Reshaping a two-helix minibinder against a bacterial ArsR-type protein

The surface that the binder covered was largely helical, made up of a short patch near the target's N-terminus and a longer stretch toward its C-terminus, where aromatic rings and leucines lay among charged side chains. The target was a bacterial HTH ArsR-type domain-containing protein, and the binder was a 64-residue miniprotein.

Target sequence: MLNHMVEHDSHSLDTIFHALGDTTRRQMLGELAVGERTVGELAEPFAMSLAAASKHIKVLEAAGLIRRDVRGRTHVCSLDPAPLMSAHQWLGIYRRFWTDRLDTLEALLRNPPPLPAESPSPAKKENDDDRHADR

Starting binder sequence: MSLEEMKKEVDKIMKELWEEFIKAAESGSPYSSFIAEFLMSAYERAKRLWKEVEEKIKKEEEKQ

The two are predicted to dock like this:
Amino acid sequence: MLNHMVEHDSHSLDTIFHALGDTTRRQMLGELAVGERTVGELAEPFAMSLAAASKHIKVLEAAGLIRRDVRGRTHVCSLDPAPLMSAHQWLGIYRRFWTDRLDTLEALLRNPPPLPAESPSPAKKENDDDRHADR
Amino acid sequence: MSLEEMKKEVDKIMKELWEEFIKAAESGSPYSSFIAEFLMSAYERAKRLWKEVEEKIKKEEEKQ
Repeated sequence: MLNHMVEHDSHSLDTIFHALGDTTRRQMLGELAVGERTVGELAEPFAMSLAAASKHIKVLEAAGLIRRDVRGRTHVCSLDPAPLMSAHQWLGIYRRFWTDRLDTLEALLRNPPPLPAESPSPAKKENDDDRHADR
Repeated sequence: MSLEEMKKEVDKIMKELWEEFIKAAESGSPYSSFIAEFLMSAYERAKRLWKEVEEKIKKEEEKQ
């Protein structure tokens, strides 16, 4: 399908994260998650010129995050969630690898095992050593 | 898990996070910037947890 007709039908995570690295562009994607918008409609909530909005929209389009549908002279933007899913999957897997380990340790430190705890000695020792946080 | 074991595990996580942060920072791509920001945030969280564990270890030593 797209592979037969287009030279570019997928986008690198680098390009996707570049597009997502701007607060305005993320908010524009939030608007598109609710429904289609013209370029003017996307610019309006952000109090920006059409030229400024078009610049952001071009970055989003280059990342594959939006699709542009031409209806006469009107360009209608809609969300394409596929690159968001790629970013979400990567961040989710990567983030959980680290945060699950920390979550477990925090839980043990703050809520020592009560049931069926036979040796609940989670607060054996603490070190209030600010030397490791020296700056 | 003991406080000393917790300290060792947090220290291990901190070292792993720091190493991955350096790799991401050296990449220089925008994608790597998002990864580096997350890794730095996680590193700072691990550092705070390490301090909490150390503080509890010190308190137990002072009580003894």

Every structure and effect described here was predicted by a model, and none was tested experimentally. Each mutant was built on the baseline, meaning the best design up to that point, and compared with it.

The first mutant, Y31A+L39D+S41E, altered the binder's second helix. Tyr31 had packed against target Asp14 and Phe17, Leu39 against Tyr94 and Trp98, and Ser41 had no steady partner. The modeled complex suggested that these replacements tightened binding, and the mutant became the baseline. The binder shifted, with Ala31 resting on target Phe17 and Trp90, Pro30 also reaching Phe17, and Asp39 packing on Tyr94 and hydrogen bonding to it. Glu41 made no steady contact. Removing a bulky ring may have let the helix settle differently, but no single replacement could be credited.

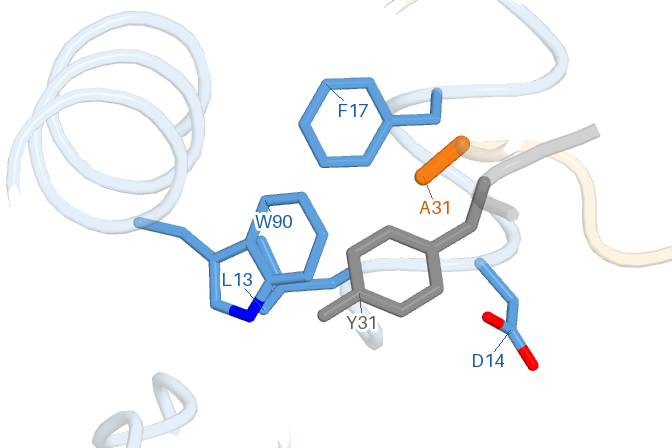
Y31A beside target Asp14, Phe17 and Trp90, with the old side chain in gray, the new one in orange and target residues in blue. Only one of the repeated predictions is pictured each time, with dashes for its possible hydrogen bonds; some don't hold up in repeat predictions, and the text doesn't count them.

F38I replaced a second-helix ring that lay against target Tyr94, Arg95, Trp98 and Thr99. The change was predicted to increase affinity and was carried forward. Ile38 packed on target Leu91, Tyr94 and Arg95, while binder Ala42 gained contact with Trp98 and Ala46 with Leu102. The smaller, still hydrophobic side chain probably allowed neighboring positions to approach the target.

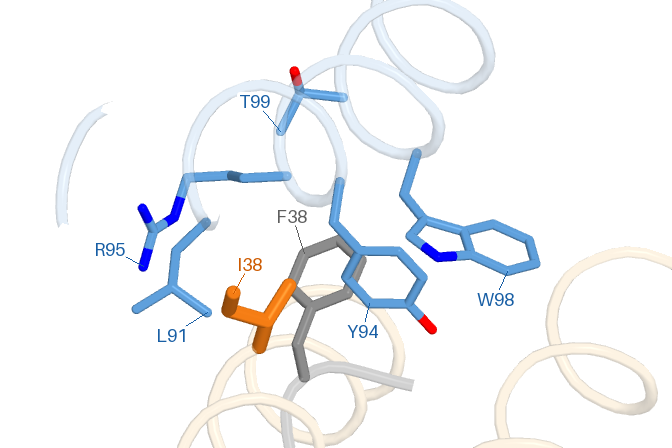
F38I among target Leu91, Tyr94, Arg95, Trp98 and Thr99.

E20L, in the first helix, replaced a glutamate that only grazed target Tyr94 and Trp98. In the model it rendered the binder less sticky, and it was dropped. Leu20 did pack on Trp98, so the contacts did not explain the loss.

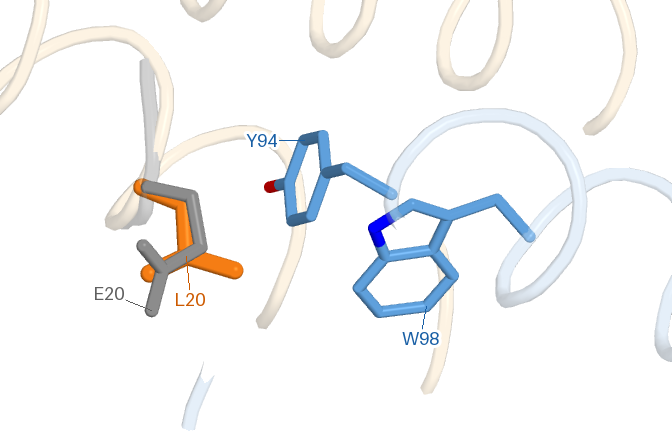
E20L near target Tyr94 and Trp98, with the old binder laid onto the new pose.

M6Q+A24H also changed the first helix, where Met6 touched target Leu108 and Leu109 and Ala24 had no steady contact. Modeling suggested tighter binding, and this mutant became the baseline. Gln6 kept Leu109, and His24 brushed Tyr94. Binder Met1 picked up Leu108 and Val10 picked up Leu105 and Leu109, while Glu9 lost its packing on Leu105 and Ile13 its packing on Trp98 and Arg101. The helix may have seated better on the target's leucines, though either replacement could have been responsible.

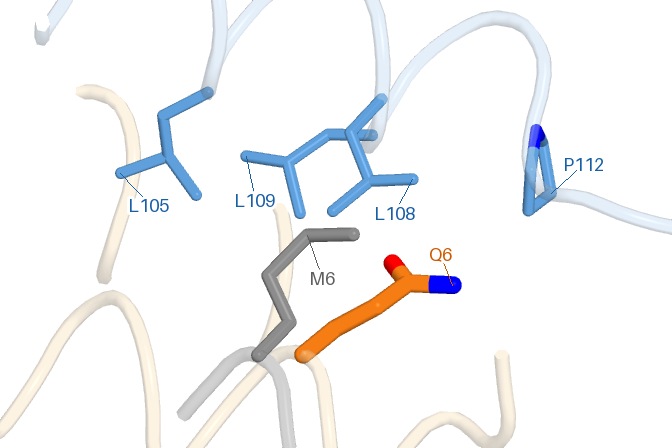
M6Q beside target Leu105, Leu108, Leu109 and Pro112.

R45I replaced a second-helix arginine that packed on target Leu102 and Asp103 and formed salt bridges with Asp103 and Glu106. Predicted affinity fell sharply, and the baseline stood. The model could not place this mutant reliably on the target. A likely cause was that isoleucine had no positive charge to offer the acidic pair.

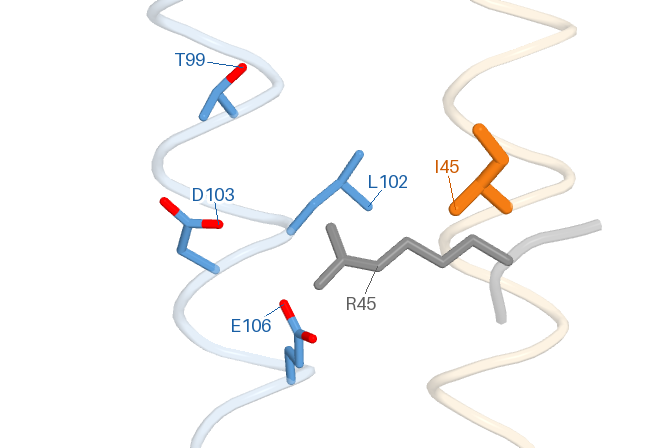
R45I near target Thr99, Leu102, Asp103 and Glu106.

D39S shortened the second-helix aspartate that both packed on target Tyr94 and hydrogen bonded to it. It made the binder less sticky in the model and was not kept. Ser39 preserved the hydrogen bond, and binder Glu20 formed another to Tyr94, but the packing from position 39 disappeared. Hydrogen bonding alone was apparently not enough there.

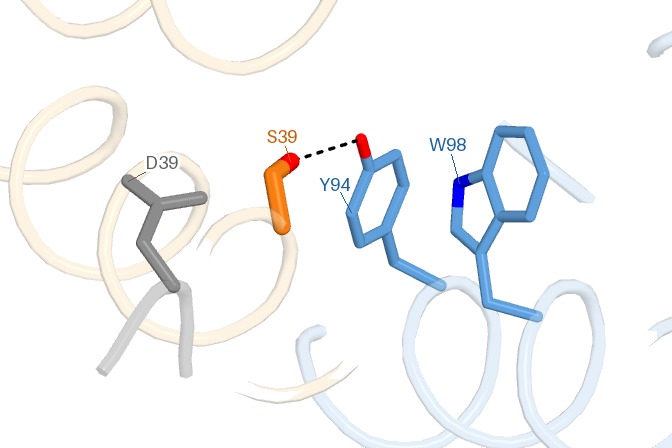
D39S beside target Tyr94 and Trp98.

E16S removed a first-helix glutamate that lay on target Trp98 and formed a salt bridge with Arg101. The modeled complex suggested essentially unchanged binding, so the baseline stayed. Ser16 barely reached Trp98, and the salt bridge was gone. That ion pair probably contributed little, as is common when water competes for the charges.

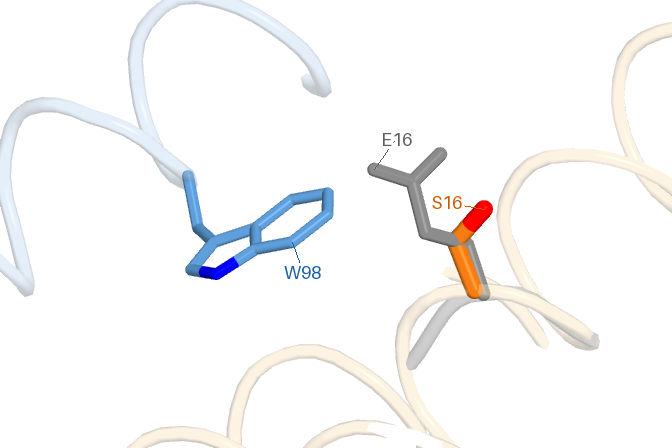
E16S beside target Trp98, with the old binder laid onto the new pose.

L49R put a charge in the second helix where leucine had packed on target Leu105, Glu106 and Leu109. The change was predicted to decrease affinity greatly and was discarded. No dependable bound arrangement emerged. Even with Glu106 nearby, arginine was probably a poor substitute for a hydrophobic side chain between the target's leucines.

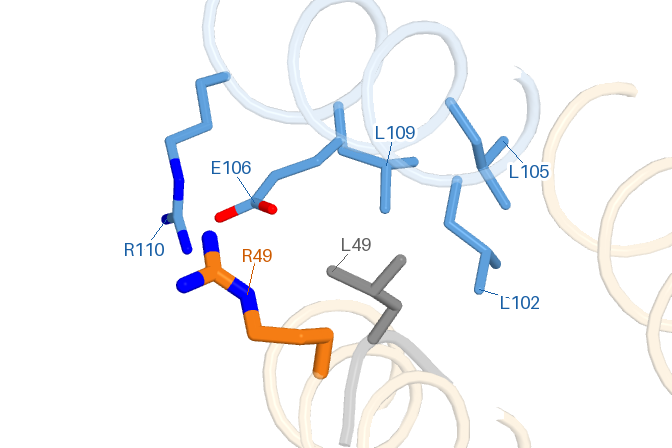
L49R near target Leu102, Leu105, Glu106, Leu109 and Arg110, with the mutant laid onto the baseline's pose.

E52D trimmed a second-helix glutamate that formed a salt bridge with target Arg110. In the model the binder was about as sticky as before, and the baseline was retained. Asp52 kept the charge but had no steady partner, suggesting that this salt bridge was dispensable too.

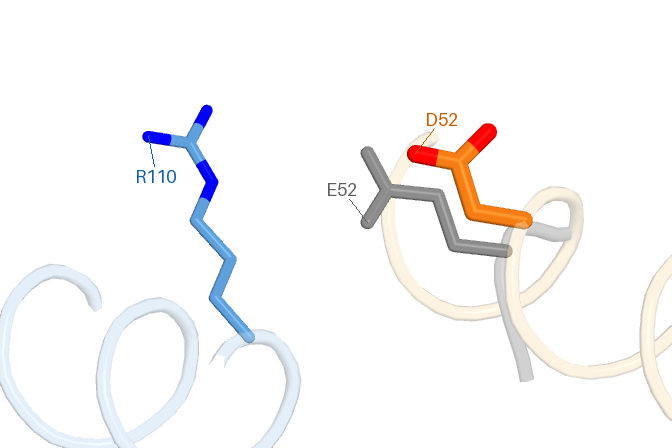
E52D near target Arg110.

A31P+R45G changed the second helix at Ala31, which rested on target Phe17 and Trp90, and at Arg45, which paired with Asp103 and Glu106. Modeling suggested looser binding, and the pair was dropped. Pro31 kept both aromatic contacts, whereas Gly45 only skimmed Leu102. Binder Met1 also lost Leu108, and Ile35 lost Leu91. The missing salt bridges were a plausible cause, as with R45I, although the contacts did not explain why this mutant suffered less.

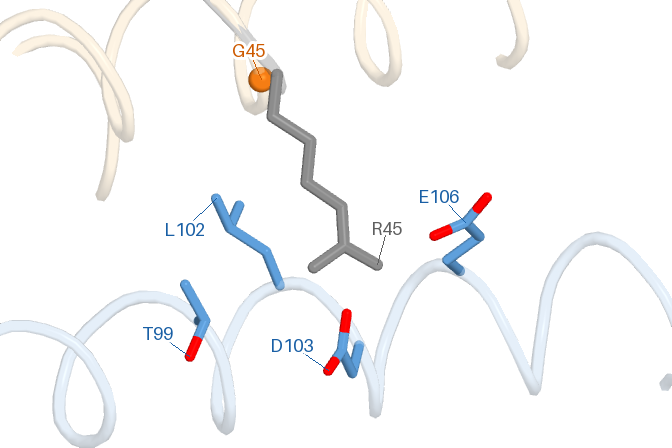
R45G near target Thr99, Leu102, Asp103 and Glu106.

A31N+E41I replaced the same alanine on target Phe17 and Trp90, along with Glu41, which in the current baseline formed a salt bridge with target Arg95. Computed affinity dropped steeply, and neither replacement was kept. Asn31 touched Phe17 but not Trp90, and Ile41 found no steady partner. A polar group on the aromatic patch, the lost charge pair, or both could have been responsible.

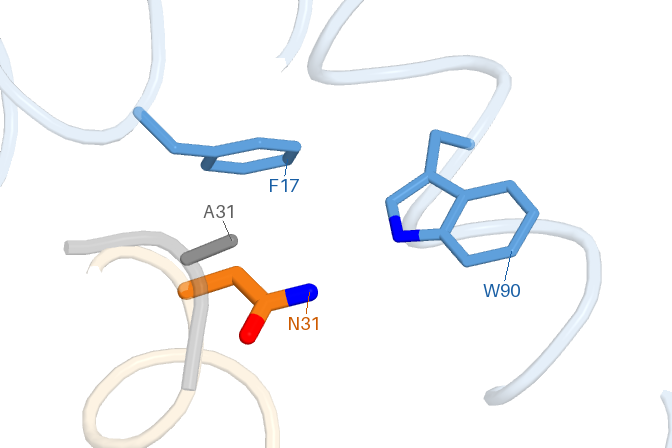
A31N beside target Phe17 and Trp90.

D39Y+L49N replaced the aspartate bonded to target Tyr94 and the leucine against Leu105, Glu106 and Leu109. The binder became far less sticky in the model, so the baseline held. Tyr39 packed on Tyr94 and Trp98 without the hydrogen bond. Asn49 hydrogen bonded to Glu106 and still touched Leu109, but no longer Leu105. Binder Ile35, Ala42 and Glu52 also lost Leu91, Trp98 and Arg110, respectively. The new contacts apparently could not make up for a disturbed fit along the second helix.

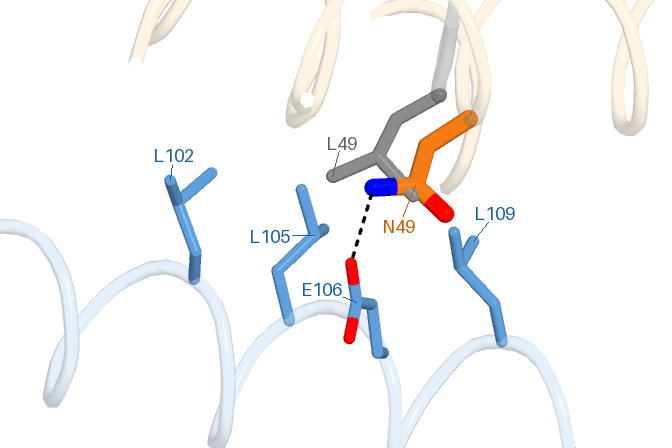
L49N among target Leu102, Leu105, Glu106 and Leu109.

L49E placed an acid where Leu49 packed on target Leu105, Glu106 and Leu109. The prediction was for much looser binding, and it was set aside. The model gave no trustworthy placement. Repulsion from Glu106 may have contributed, but since arginine also fared badly, lost hydrophobic packing was the simpler explanation.

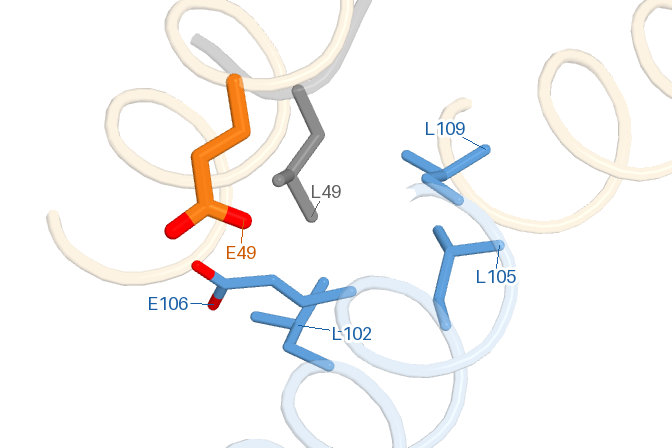
L49E near target Leu102, Leu105, Glu106 and Leu109, with the mutant laid onto the baseline's pose.

I13N+A31V+E52P spanned both helices. Ile13 had touched target Leu105, Ala31 had touched Phe17 and Trp90, and Glu52 had paired with Arg110. The combination was predicted to reduce affinity greatly and was not adopted. Asn13 kept Leu105 and hydrogen bonded to Arg101, Val31 touched only Phe17, and Pro52 had no steady contact. Binder Ile35 lost Leu91, and Leu49 lost Leu109. Because E52D had shed the salt bridge harmlessly, proline's tendency to distort a helix was a likelier contributor, though the other replacements could have shared the blame.

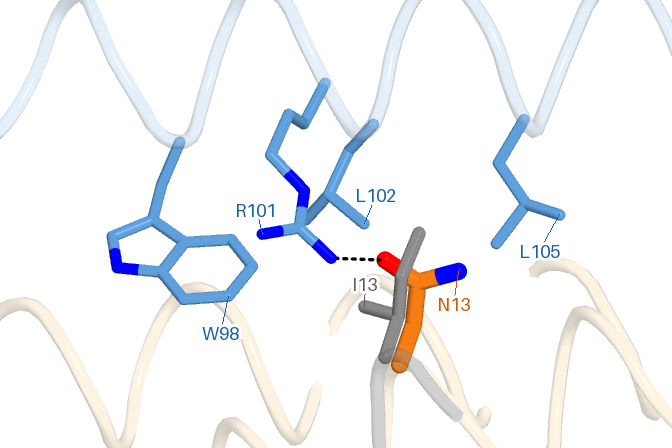
I13N among target Trp98, Arg101, Leu102 and Leu105.

M1K+E20Y+P30E began at the binder's N-terminal loop, where Met1 packed on target Leu108 and made a backbone hydrogen bond with Pro113. Glu20 grazed Tyr94 and Trp98, and Pro30, early in the second helix, lay on Phe17 and His18. The modeled binder was far less sticky, and the baseline remained. Lys1 had no steady contact, Tyr20 packed on Trp98, and Glu30 hydrogen bonded to His18 but left Phe17. Binder Ile13 and Leu49 gained contacts, while Gln6 and Val10 came off the target's leucines. Lost hydrophobic packing at both ends of the interface may have outweighed the additions.

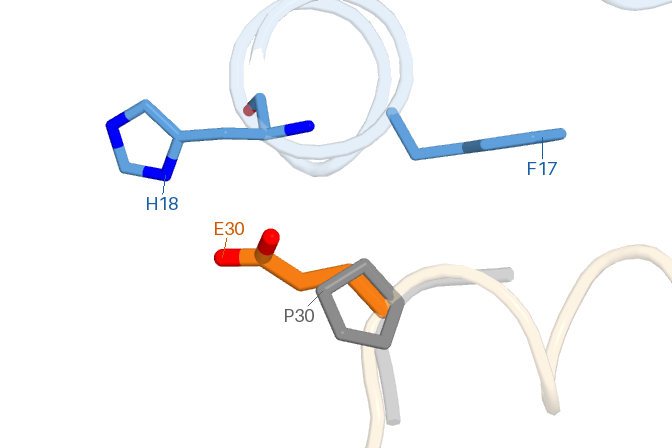
P30E beside target Phe17 and His18.

A31M+L49R enlarged the alanine on target Phe17 and Trp90 and again replaced the leucine on Leu105, Glu106 and Leu109. The modeled complex suggested much weaker binding, and the mutant was dropped. Met31 kept both rings, while Arg49 formed a salt bridge with Glu106 but touched neither leucine. Binder Ile13 gained Arg101, but Val10 lost Leu109, Ile35 lost Leu91 and Glu52 lost Arg110. As with L49R alone, charge seemed unable to replace the leucine's packing.

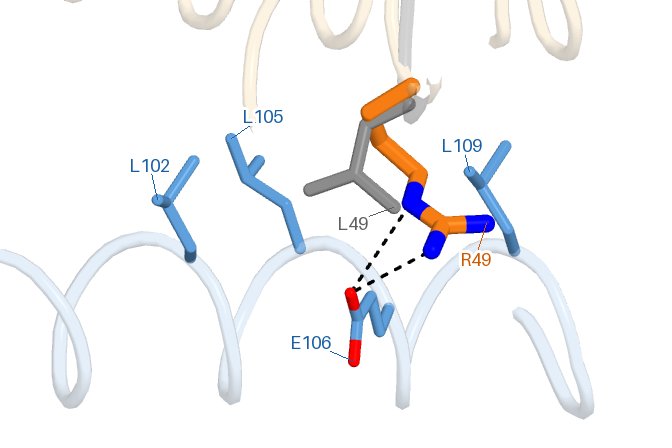
L49R among target Leu102, Leu105, Glu106 and Leu109.

I13F+I35F introduced a ring into each helix, where Ile13 touched target Leu105 and Ile35 touched Trp90, Leu91 and Tyr94. The change lowered predicted affinity and was not kept. Phe13 spread over Trp98, Arg101, Leu102 and Leu105, and Phe35 retained the isoleucine's partners. However, binder Ala31 lost Trp90, and Lys56 lost its hydrogen bond to the backbone of Leu109. The added bulk may have held other parts of the binder away.

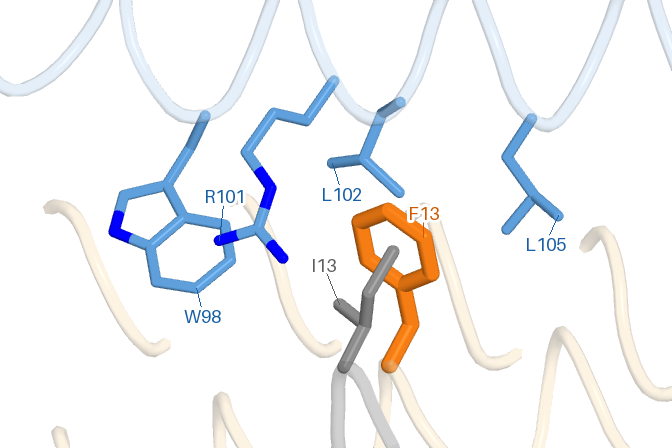
I13F among target Trp98, Arg101, Leu102 and Leu105.

P30Q replaced the proline resting on target Phe17 and His18. It left the binder less sticky in the model, and the baseline stood. Gln30 touched the same residues, so the contacts offered no explanation. Proline's rigidity may have helped shape the start of the second helix.

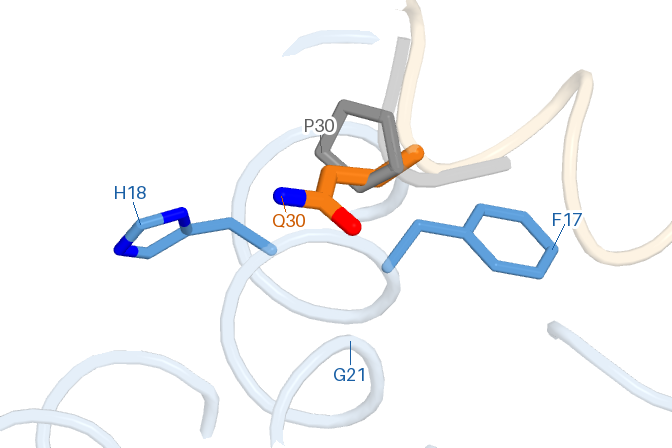
P30Q beside target Phe17, His18 and Gly21.

The best design overall carried M6Q+A24H+Y31A+F38I+L39D+S41E. It was predicted to bind far better than the starting design, with a confidently modeled interface.

Final binder sequence: MSLEEQKKEVDKIMKELWEEFIKHAESGSPASSFIAEIDMEAYERAKRLWKEVEEKIKKEEEKQ

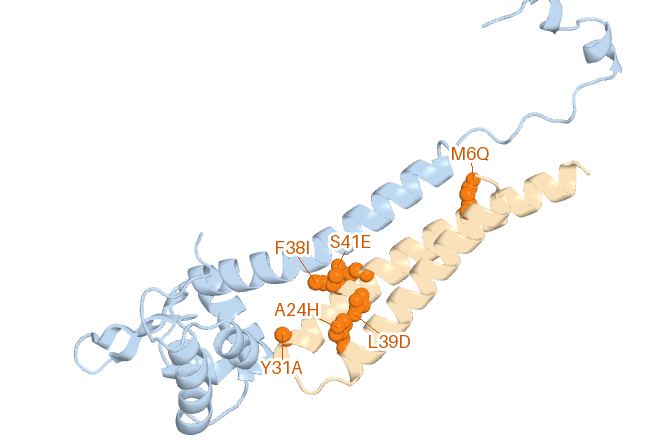
The whole final complex, with the target in pale blue, the binder in pale orange and side chains that differ from the start as orange spheres.

Against this target, the predictions favored a helix with well-fitted hydrophobic side chains and a few specific polar partners. The clearest preferences were for binder Leu49 against target Leu105 and Leu109, and for the long, positive Arg45 opposite Asp103 and Glu106. Isoleucine was preferred to phenylalanine at position 38, beside target Leu91, Tyr94 and Arg95. Aspartate did better than serine at 39, where it both packed on Tyr94 and bonded to it, and proline did better than glutamine at 30, by Phe17 and His18. Binder Ala31, Phe34 and Ile35 covered the hydrophobic patch around Phe17, Trp90 and Leu91, Glu41 paired with Arg95, and Met1, Gln6, Val10 and Ile13 lined the target's leucines, although none of these was changed alone.

The salt bridges from binder Glu16 and Glu52 appeared optional. The predictions argued against charged or polar side chains at 49, against removing Arg45, and, less certainly, against proline in the body of a helix. They also gave no support to adding hydrophobic bulk merely to touch target Trp98, since extra contacts often came with weaker predicted binding.